The target is a NusG-like N-terminal domain-containing protein from Candidatus Accumulibacter, or possibly one domain of it.

Target sequence: MSLTASTASPWYVCLCKPRRESFAVRKLEEQGYDVFLPLLTQWEKTRDGWKQQQQVMFPRYCFLRCGRPGQSIAPIRSTPGISGLVRFGNVPATLDEAVLEALRSLTEQQARAVAGRDCPFRAGDTVDIASGPLKGMSGIVSAVAAERVTVMLSLLGREKPVALPAAHLTLA

The binder is an 84-residue minibinder with this starting sequence: MTEEERELLEEAIKEVLKEVKEKNPDKKFELFFEIVQLGDLYFVRIFKKPEGKKYPKLNNEVVFKLDDGEWEAVLDEDAFEVID

In silico complex, binder last:
């Protein structure tokens, strides 16, 4: 048996009060717990164009482990923003470190994949034109360069590439 | 999990969805679900699509665990609240 201990404590699953996940995480971290709140980067269309926003991957849930040897999990249920630990019967649900690391890697990979991009569109997407002089038309994206999106449109019986602002488009 | 285990879980989920509809008899909406596995936990996501809306939105999640061939759900009374 190796004495190079892998994981000292399991990861627990916390049920947070609705829309209080970030607040609950801060309160748990103040108590010394290691806390993981997995986030996904999502695209939101605003009046100024497309923006990336982070959303909680599992709404109302976060994951924590004791941050020091012997730390009690008893205070978790009384932490502001927390409804309690997820339990099956009287047994707290747990996850292995490997599962948490895979989840962390997934969220980091997703964040890197969208880093530096100005819009969610990719070649091959079907889009609708929601603004501008071609409003109401649809087409397939052929190219994306920053916030300019080239869409193949059918005009007078012929397909033509037309570059449009990403802010004028929606996914169909 | 086995196909039999999946069928039992889906039946349990359908019971939850039926209860939601019964608590909202005058409202028109459709319910959908998907199952996301995280280790030996299964997060069942319940989506609600109100009449007249194009896309369903996530309403809540319920957590299940498979224990010795049988499904266990969270015994927290908040786990089955559907909010809108």
């Amino acid at each position: 048996m190796s004495l190079t201990a892998s994981t000292a404590s399991p990861w627990y699953v916390c049920l947070c009060k609705p829309r209080r996940e970030s607040f609950a995480v801060r309160k748990l971290e103040e108590q010394g717990y290691d806390v993981f709140l997995p986030l996904l980067t999502q695209w939101e269309k605003t009046r100024d164009g497309w923006k990336q926003q982070q959303q909680v991957m599992f709404p109302r849930y976060c994951f924590l482990r004791c941050g020091r040897p012997g730390q009690s999990i008893a205070p978790i249920r009384s932490t502001p923003g927390i409804s309690g630990l997820v339990r099956f019967g009287n047994v707290p649900a747990t996850l292995d470190e490997a599962v948490l690391e895979a989840l962390r890697s997934l969220t980091e990979q997703q964040a890197r994949a969208v880093a530096g991009r100005d819009c969610p569109f990719r070649a091959g997407d079907t889009v609708d034109i929601a603004s501008g002089p071609l409003k109401g038309m649809s087409g397939i994206v052929s190219a994306v360069a920053a916030e300019r999106v080239t869409v193949m449109l059918s005009l007078l019986g012929r397909e033509k590439p037309v570059a449009l602002p990403a802010a004028h488009l929606t996914l169909a | 999990m086995t196909e039999e285990e999946r069928e039992l879980l889906e039946e349990a989920i359908k019971e939850v969805l039926k209860e939601v509809k019964e608590k909202n008899p005058d409202k028109k909406f459709e319910l959908f679900f998907e199952i996301v596995q995280l280790g030996d936990l299964y997060f069942v996501r319940i989506f609600k699509k109100p009449e007249g809306k194009k896309y369903p939105k996530l309403n809540n999640e319920v957590v299940f665990k498979l224990d010795d061939g049988e499904w266990e759900a969270v015994l927290d009374e908040d786990a089955f609240e559907v909010i809108d």

The site is largely hydrophobic, formed by target strand residues Y61 and F63, loop residues F58, P59, F88, A93 and L95, and helix residues V99 and L103. The binder initially covers it with side chains from four strands.

All structures and outcomes here are computational predictions, with nothing measured in a laboratory. Each mutant is compared with the parent sequence, meaning the best design so far. Substitutions are always in the binder, and target residues are identified as such.

What happens when F43I in strand 2 is combined with E72V in strand 4?

Result: The mutant is a far poorer predicted binder, and the parent sequence stays. F43 ordinarily sits against target F58, Y61 and F63, while E72 only grazes target F88. The mutant cannot be placed reliably on the target. Losing a ring from that aromatic cluster is a plausible cause, but the two substitutions are not separated.

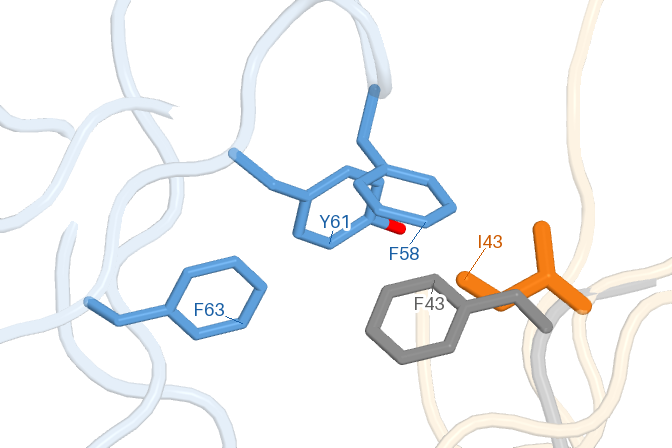
F43I beside target F58, Y61 and F63, with the old side chain gray, the new one orange and target residues blue. Dashes in these pictures mark polar contacts in a single prediction; only those that persist from model to model count as bonds in the text.

How does the loop substitution D76Q fare?

Result: Predicted binding is essentially unchanged, and D76 stays. Aspartate and glutamine both just brush target L15, so the charge seems to matter little in this parent sequence.

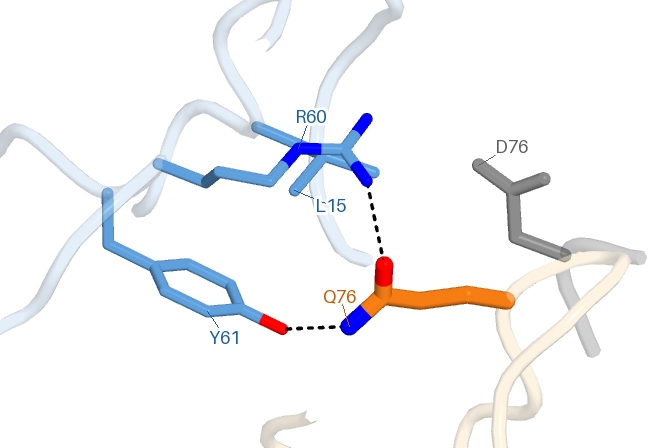
D76Q with target L15, R60 and Y61.

What does reversing a loop charge with K54E do?

Result: It is predicted to be neutral and is not kept. Neither side chain makes a consistent target contact here, which may explain why either charge serves.

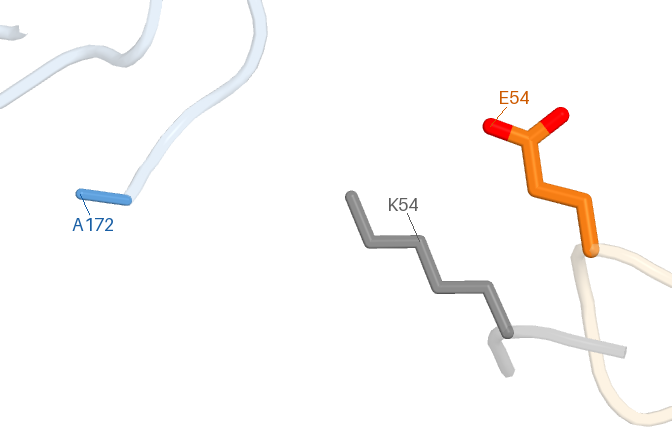
K54E with target A172.

What is the effect of L41S in strand 2?

Result: Predicted binding is greatly reduced, so L41 remains. Leucine lies against target F88, A93 and L95, whereas the serine mutant has no dependable modelled complex. A small polar side chain probably cannot cover this nonpolar patch.

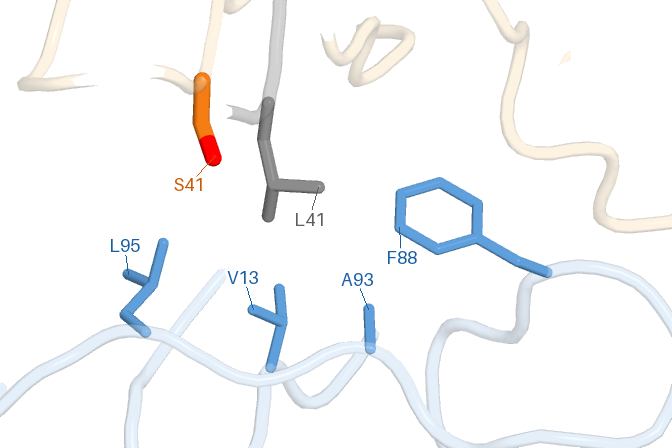
L41S among target V13, F88, A93 and L95.

How does E72D, which shortens an acidic side chain in strand 4, compare?

Result: The mutant ranks higher and becomes the parent sequence. Aspartate rests against target F88, which glutamate only skimmed. Elsewhere, binder V74 gains contact with target V86, and binder D76 and D78 form salt bridges with target R60, although binder E61 loses its backbone hydrogen bond to target Y61. The benefit may come from this broader adjustment of the interface.

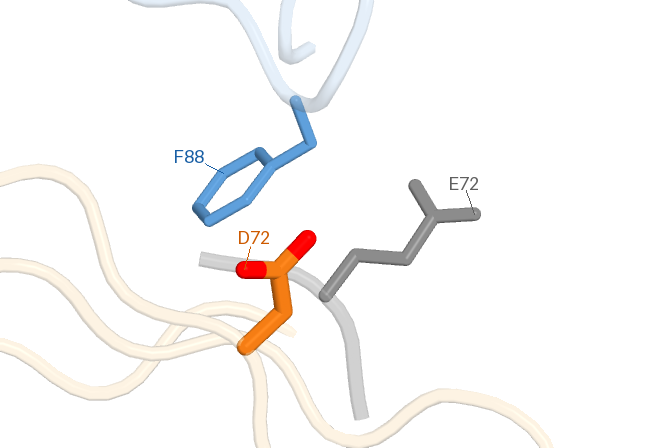
E72D beside target F88.

Does K23R in helix 1 alter the ranking?

Result: The mutant ranks about the same and is set aside. Neither basic residue steadily touches the target. A salt bridge appears between binder K54 and target D128 without evident benefit.

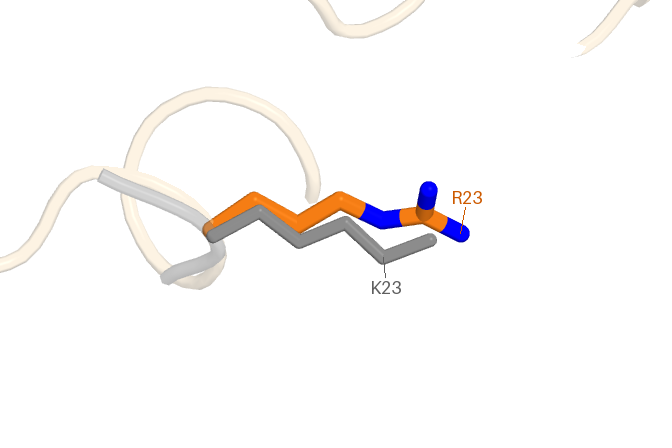
K23R, with no target residue near enough to draw.

What follows from D72Q in strand 4?

Result: Predicted binding is about the same, and D72 stays. Glutamine also lies against target F88, while contacts lapse between binder L38 and target V99 and between binder E61 and target Y61. Neither a negative charge nor a short side chain appears necessary at position 72.

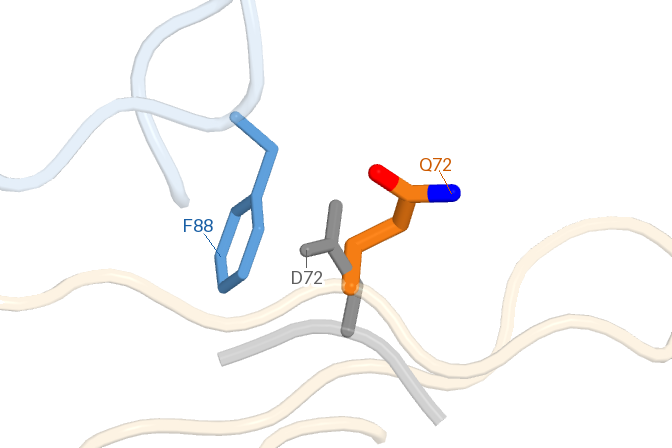
D72Q beside target F88.

How do V20I in helix 1 and D67I in strand 3 perform together?

Result: The pair is predicted to be beneficial, and both enter the parent sequence. D67 had no stable target contact, but I67 reaches target F88, offering a hydrocarbon surface to its ring. Position 20 makes no steady contact before or after. D67I is thus the likelier contributor, though an effect of V20I within the binder cannot be excluded.

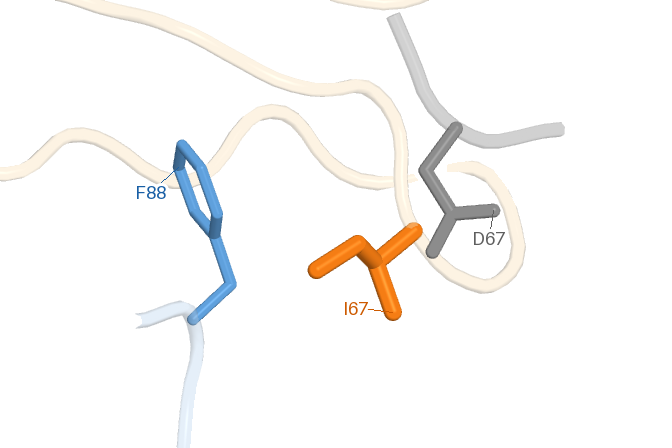
D67I beside target F88.

What does F64L in strand 3 do?

Result: This mutant ranks lower, so F64 is retained. Both side chains have only glancing contact with target F88, but the salt bridge from binder D76 to target R60 disappears. Direct contacts do not explain the drop; the ring may help hold the binder in shape.

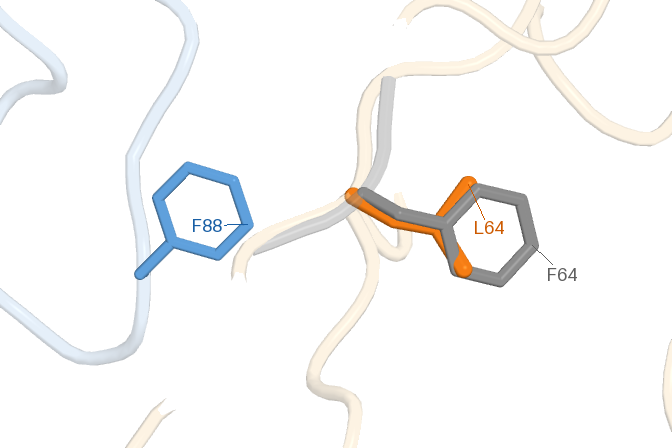
F64L near target F88.

With I67 now present, how does D72Q fare?

Result: It is again predicted to be neutral, and the parent sequence keeps D72. Acid and amide both lean on target F88, suggesting that either supplies adequate contact.

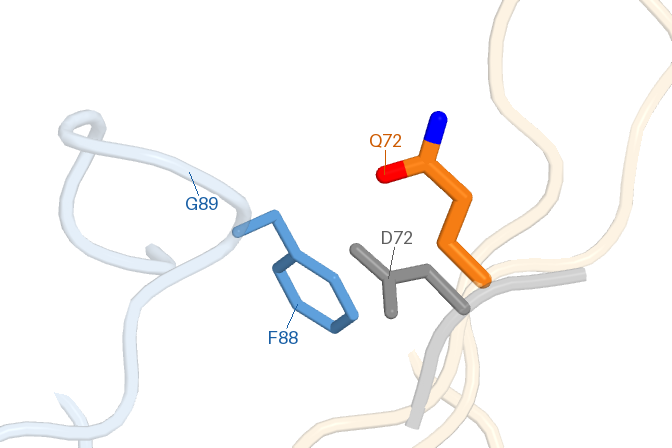
D72Q with target F88 and G89.

What comes of pairing K54N in a loop with A73V in strand 4?

Result: The ranking hardly moves, and neither is adopted. Asparagine gives up the lysine's faint contact with target D128, while valine, like alanine, stays at the fringe of target F88. Both positions appear peripheral.

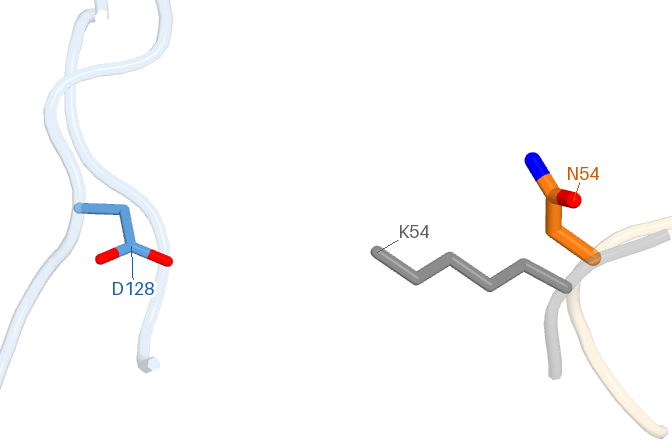
K54N near target D128.

What is the effect of E61S in strand 3?

Result: Predicted binding is greatly improved, and S61 joins the parent sequence. Glutamate lay against target F58, P59 and Y61. Serine keeps both aromatic contacts and hydrogen-bonds to the backbone of target P59. Binder F43, R45 and L58 gain contacts with target V13, F58 and Q55, respectively, while binder L38 loses target F63 and binder D76 loses target L15. Replacing a long, charged side chain with a small hydrogen-bond donor probably eases the cost of burial and lets the surfaces settle together.

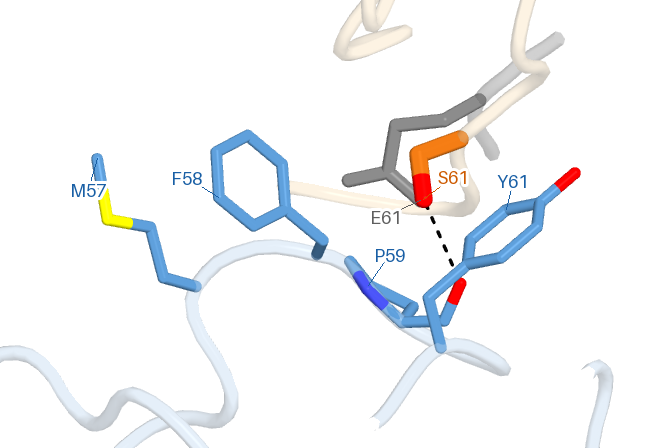
E61S with target M57, F58, P59 and Y61.

How does the loop substitution E81M compare?

Result: The mutant is a comparable predicted binder and is not carried forward. Glutamate barely reached target R19, whereas methionine rests on target P18. Binder N60 and the backbone of binder S61 also gain hydrogen bonds to target R60, so added contacts need not raise the ranking.

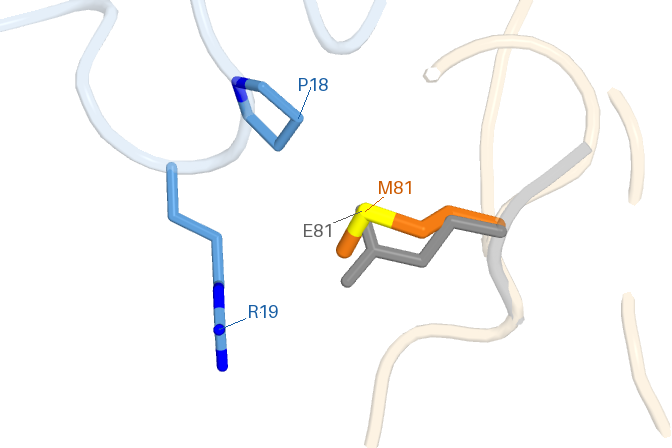
E81M near target P18 and R19.

What happens with I67M and D72F, in strands 3 and 4?

Result: Predicted binding is effectively unchanged, and the parent sequence stands. Both positions touch target F88 before and after. With that ring already contacted, a flexible methionine and a larger aromatic side chain together seem to add little.

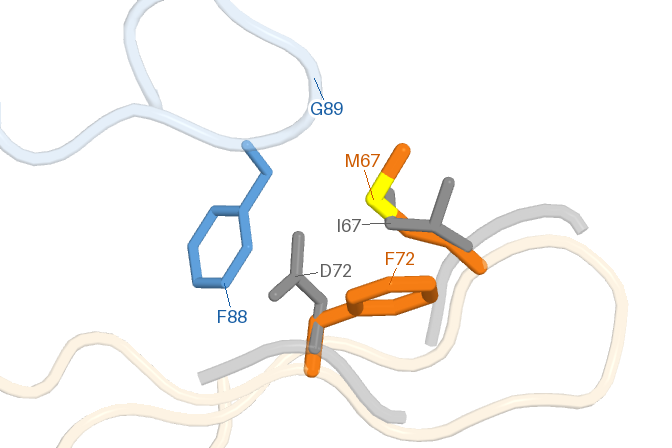
D72F and I67M with target F88 and G89.

How do L38M in strand 1 and L41F in strand 2 fare together?

Result: They are predicted to be neutral, and both leucines stay. M38 keeps the contacts with target F58, L95, V99 and L103 and adds target F63. F41 keeps target A93 and L95 and adds target F88. Set beside L41S, this suggests that position 41 needs hydrophobic bulk but allows different shapes.

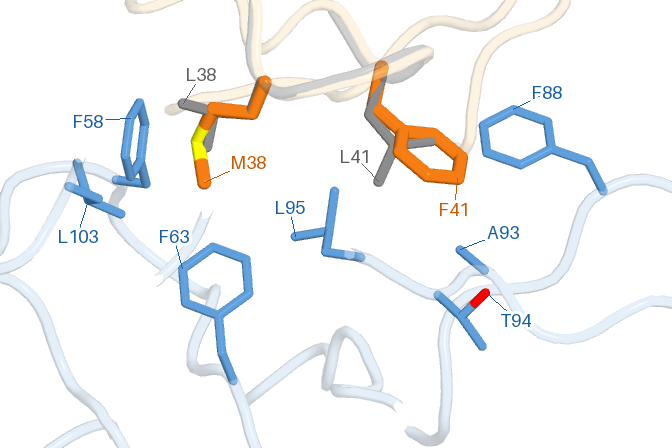
L38M and L41F among target F58, F63, F88, A93, T94, L95 and L103.

What does V63I in strand 3 do alongside E81A in a loop?

Result: The mutant ranks roughly level with the parent sequence and is not kept. Isoleucine retains target Y61 and F88 and reaches target V86, but the backbone hydrogen bond to target Y61 is lost. Alanine drops the marginal contact with target R19. Binder L58 gains target M57 and binder N60 gains target R60, while binder F43 loses target V13. These shifts may offset one another.

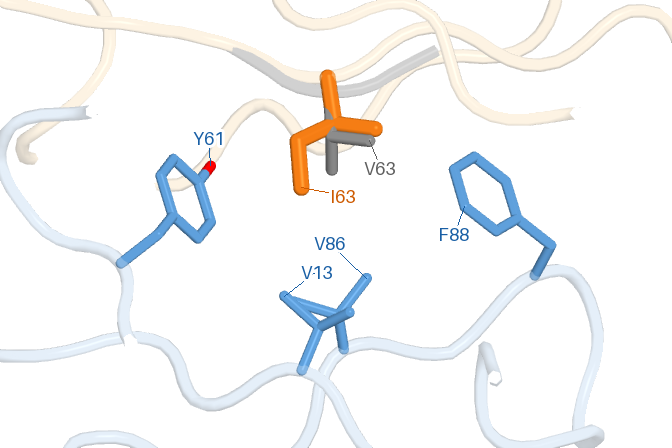
V63I with target V13, Y61, V86 and F88.

What is the effect of the loop substitution Y55E?

Result: Predicted binding shows no clear change, and Y55 stays. Tyrosine hydrogen-bonds to the backbone of target L171, whereas glutamate finds no lasting contact. The salt bridge from binder K54 to target D128 also goes, suggesting that this loop's contacts are dispensable.

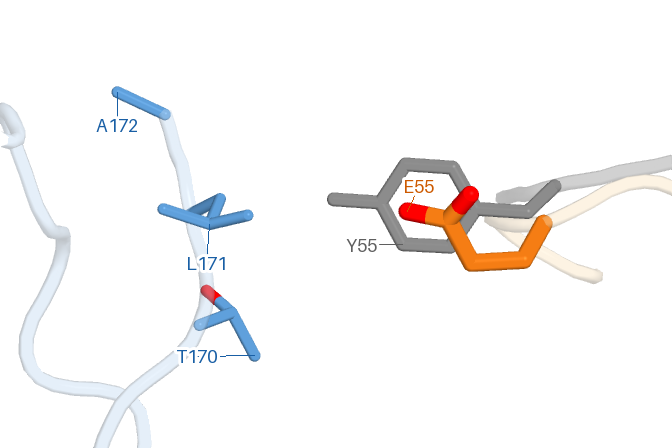
Y55E near target T170, L171 and A172.

The best design overall carries V20I, E61S, D67I and E72D. It ranks far higher than the start, and its interface is predicted with confidence.

Final sequence: MTEEERELLEEAIKEVLKEIKEKNPDKKFELFFEIVQLGDLYFVRIFKKPEGKKYPKLNNSVVFKLIDGEWDAVLDEDAFEVID

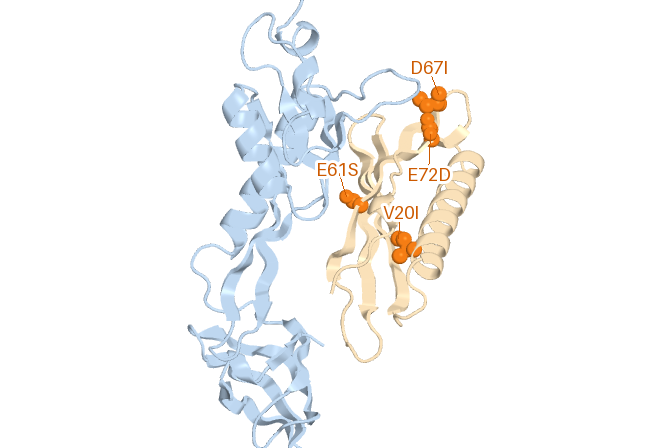
The final complex, with the target pale blue, the binder pale orange and side chains that differ from the start as orange spheres.

Against this target, the predictions favor a hydrophobic face built on strands. Binder V36 and L38 cover target F58, with L38 extending to target L95, V99 and L103. Position 41 suits a large nonpolar residue against target A93 and L95, and aromatic F43 meets target V13, F58, Y61 and F63. Binder V63, K65, I67, D72 and V74 surround target F88. A nonpolar residue appears suitable at 67, while at 72 aspartate outranks glutamate and glutamine does about as well as aspartate.

Among polar features, the predictions most strongly favor serine over glutamate at binder position 61, where it bonds to the backbone of target P59. Binder R45 bonds to the backbone of target M57, and an acidic residue facing target R60 may help. The changes to avoid are a small polar residue at 41, the F43I and E72V combination, and leucine in place of F64. The substitutions tried at binder loop positions 54, 55 and 81 make little difference to predicted binding.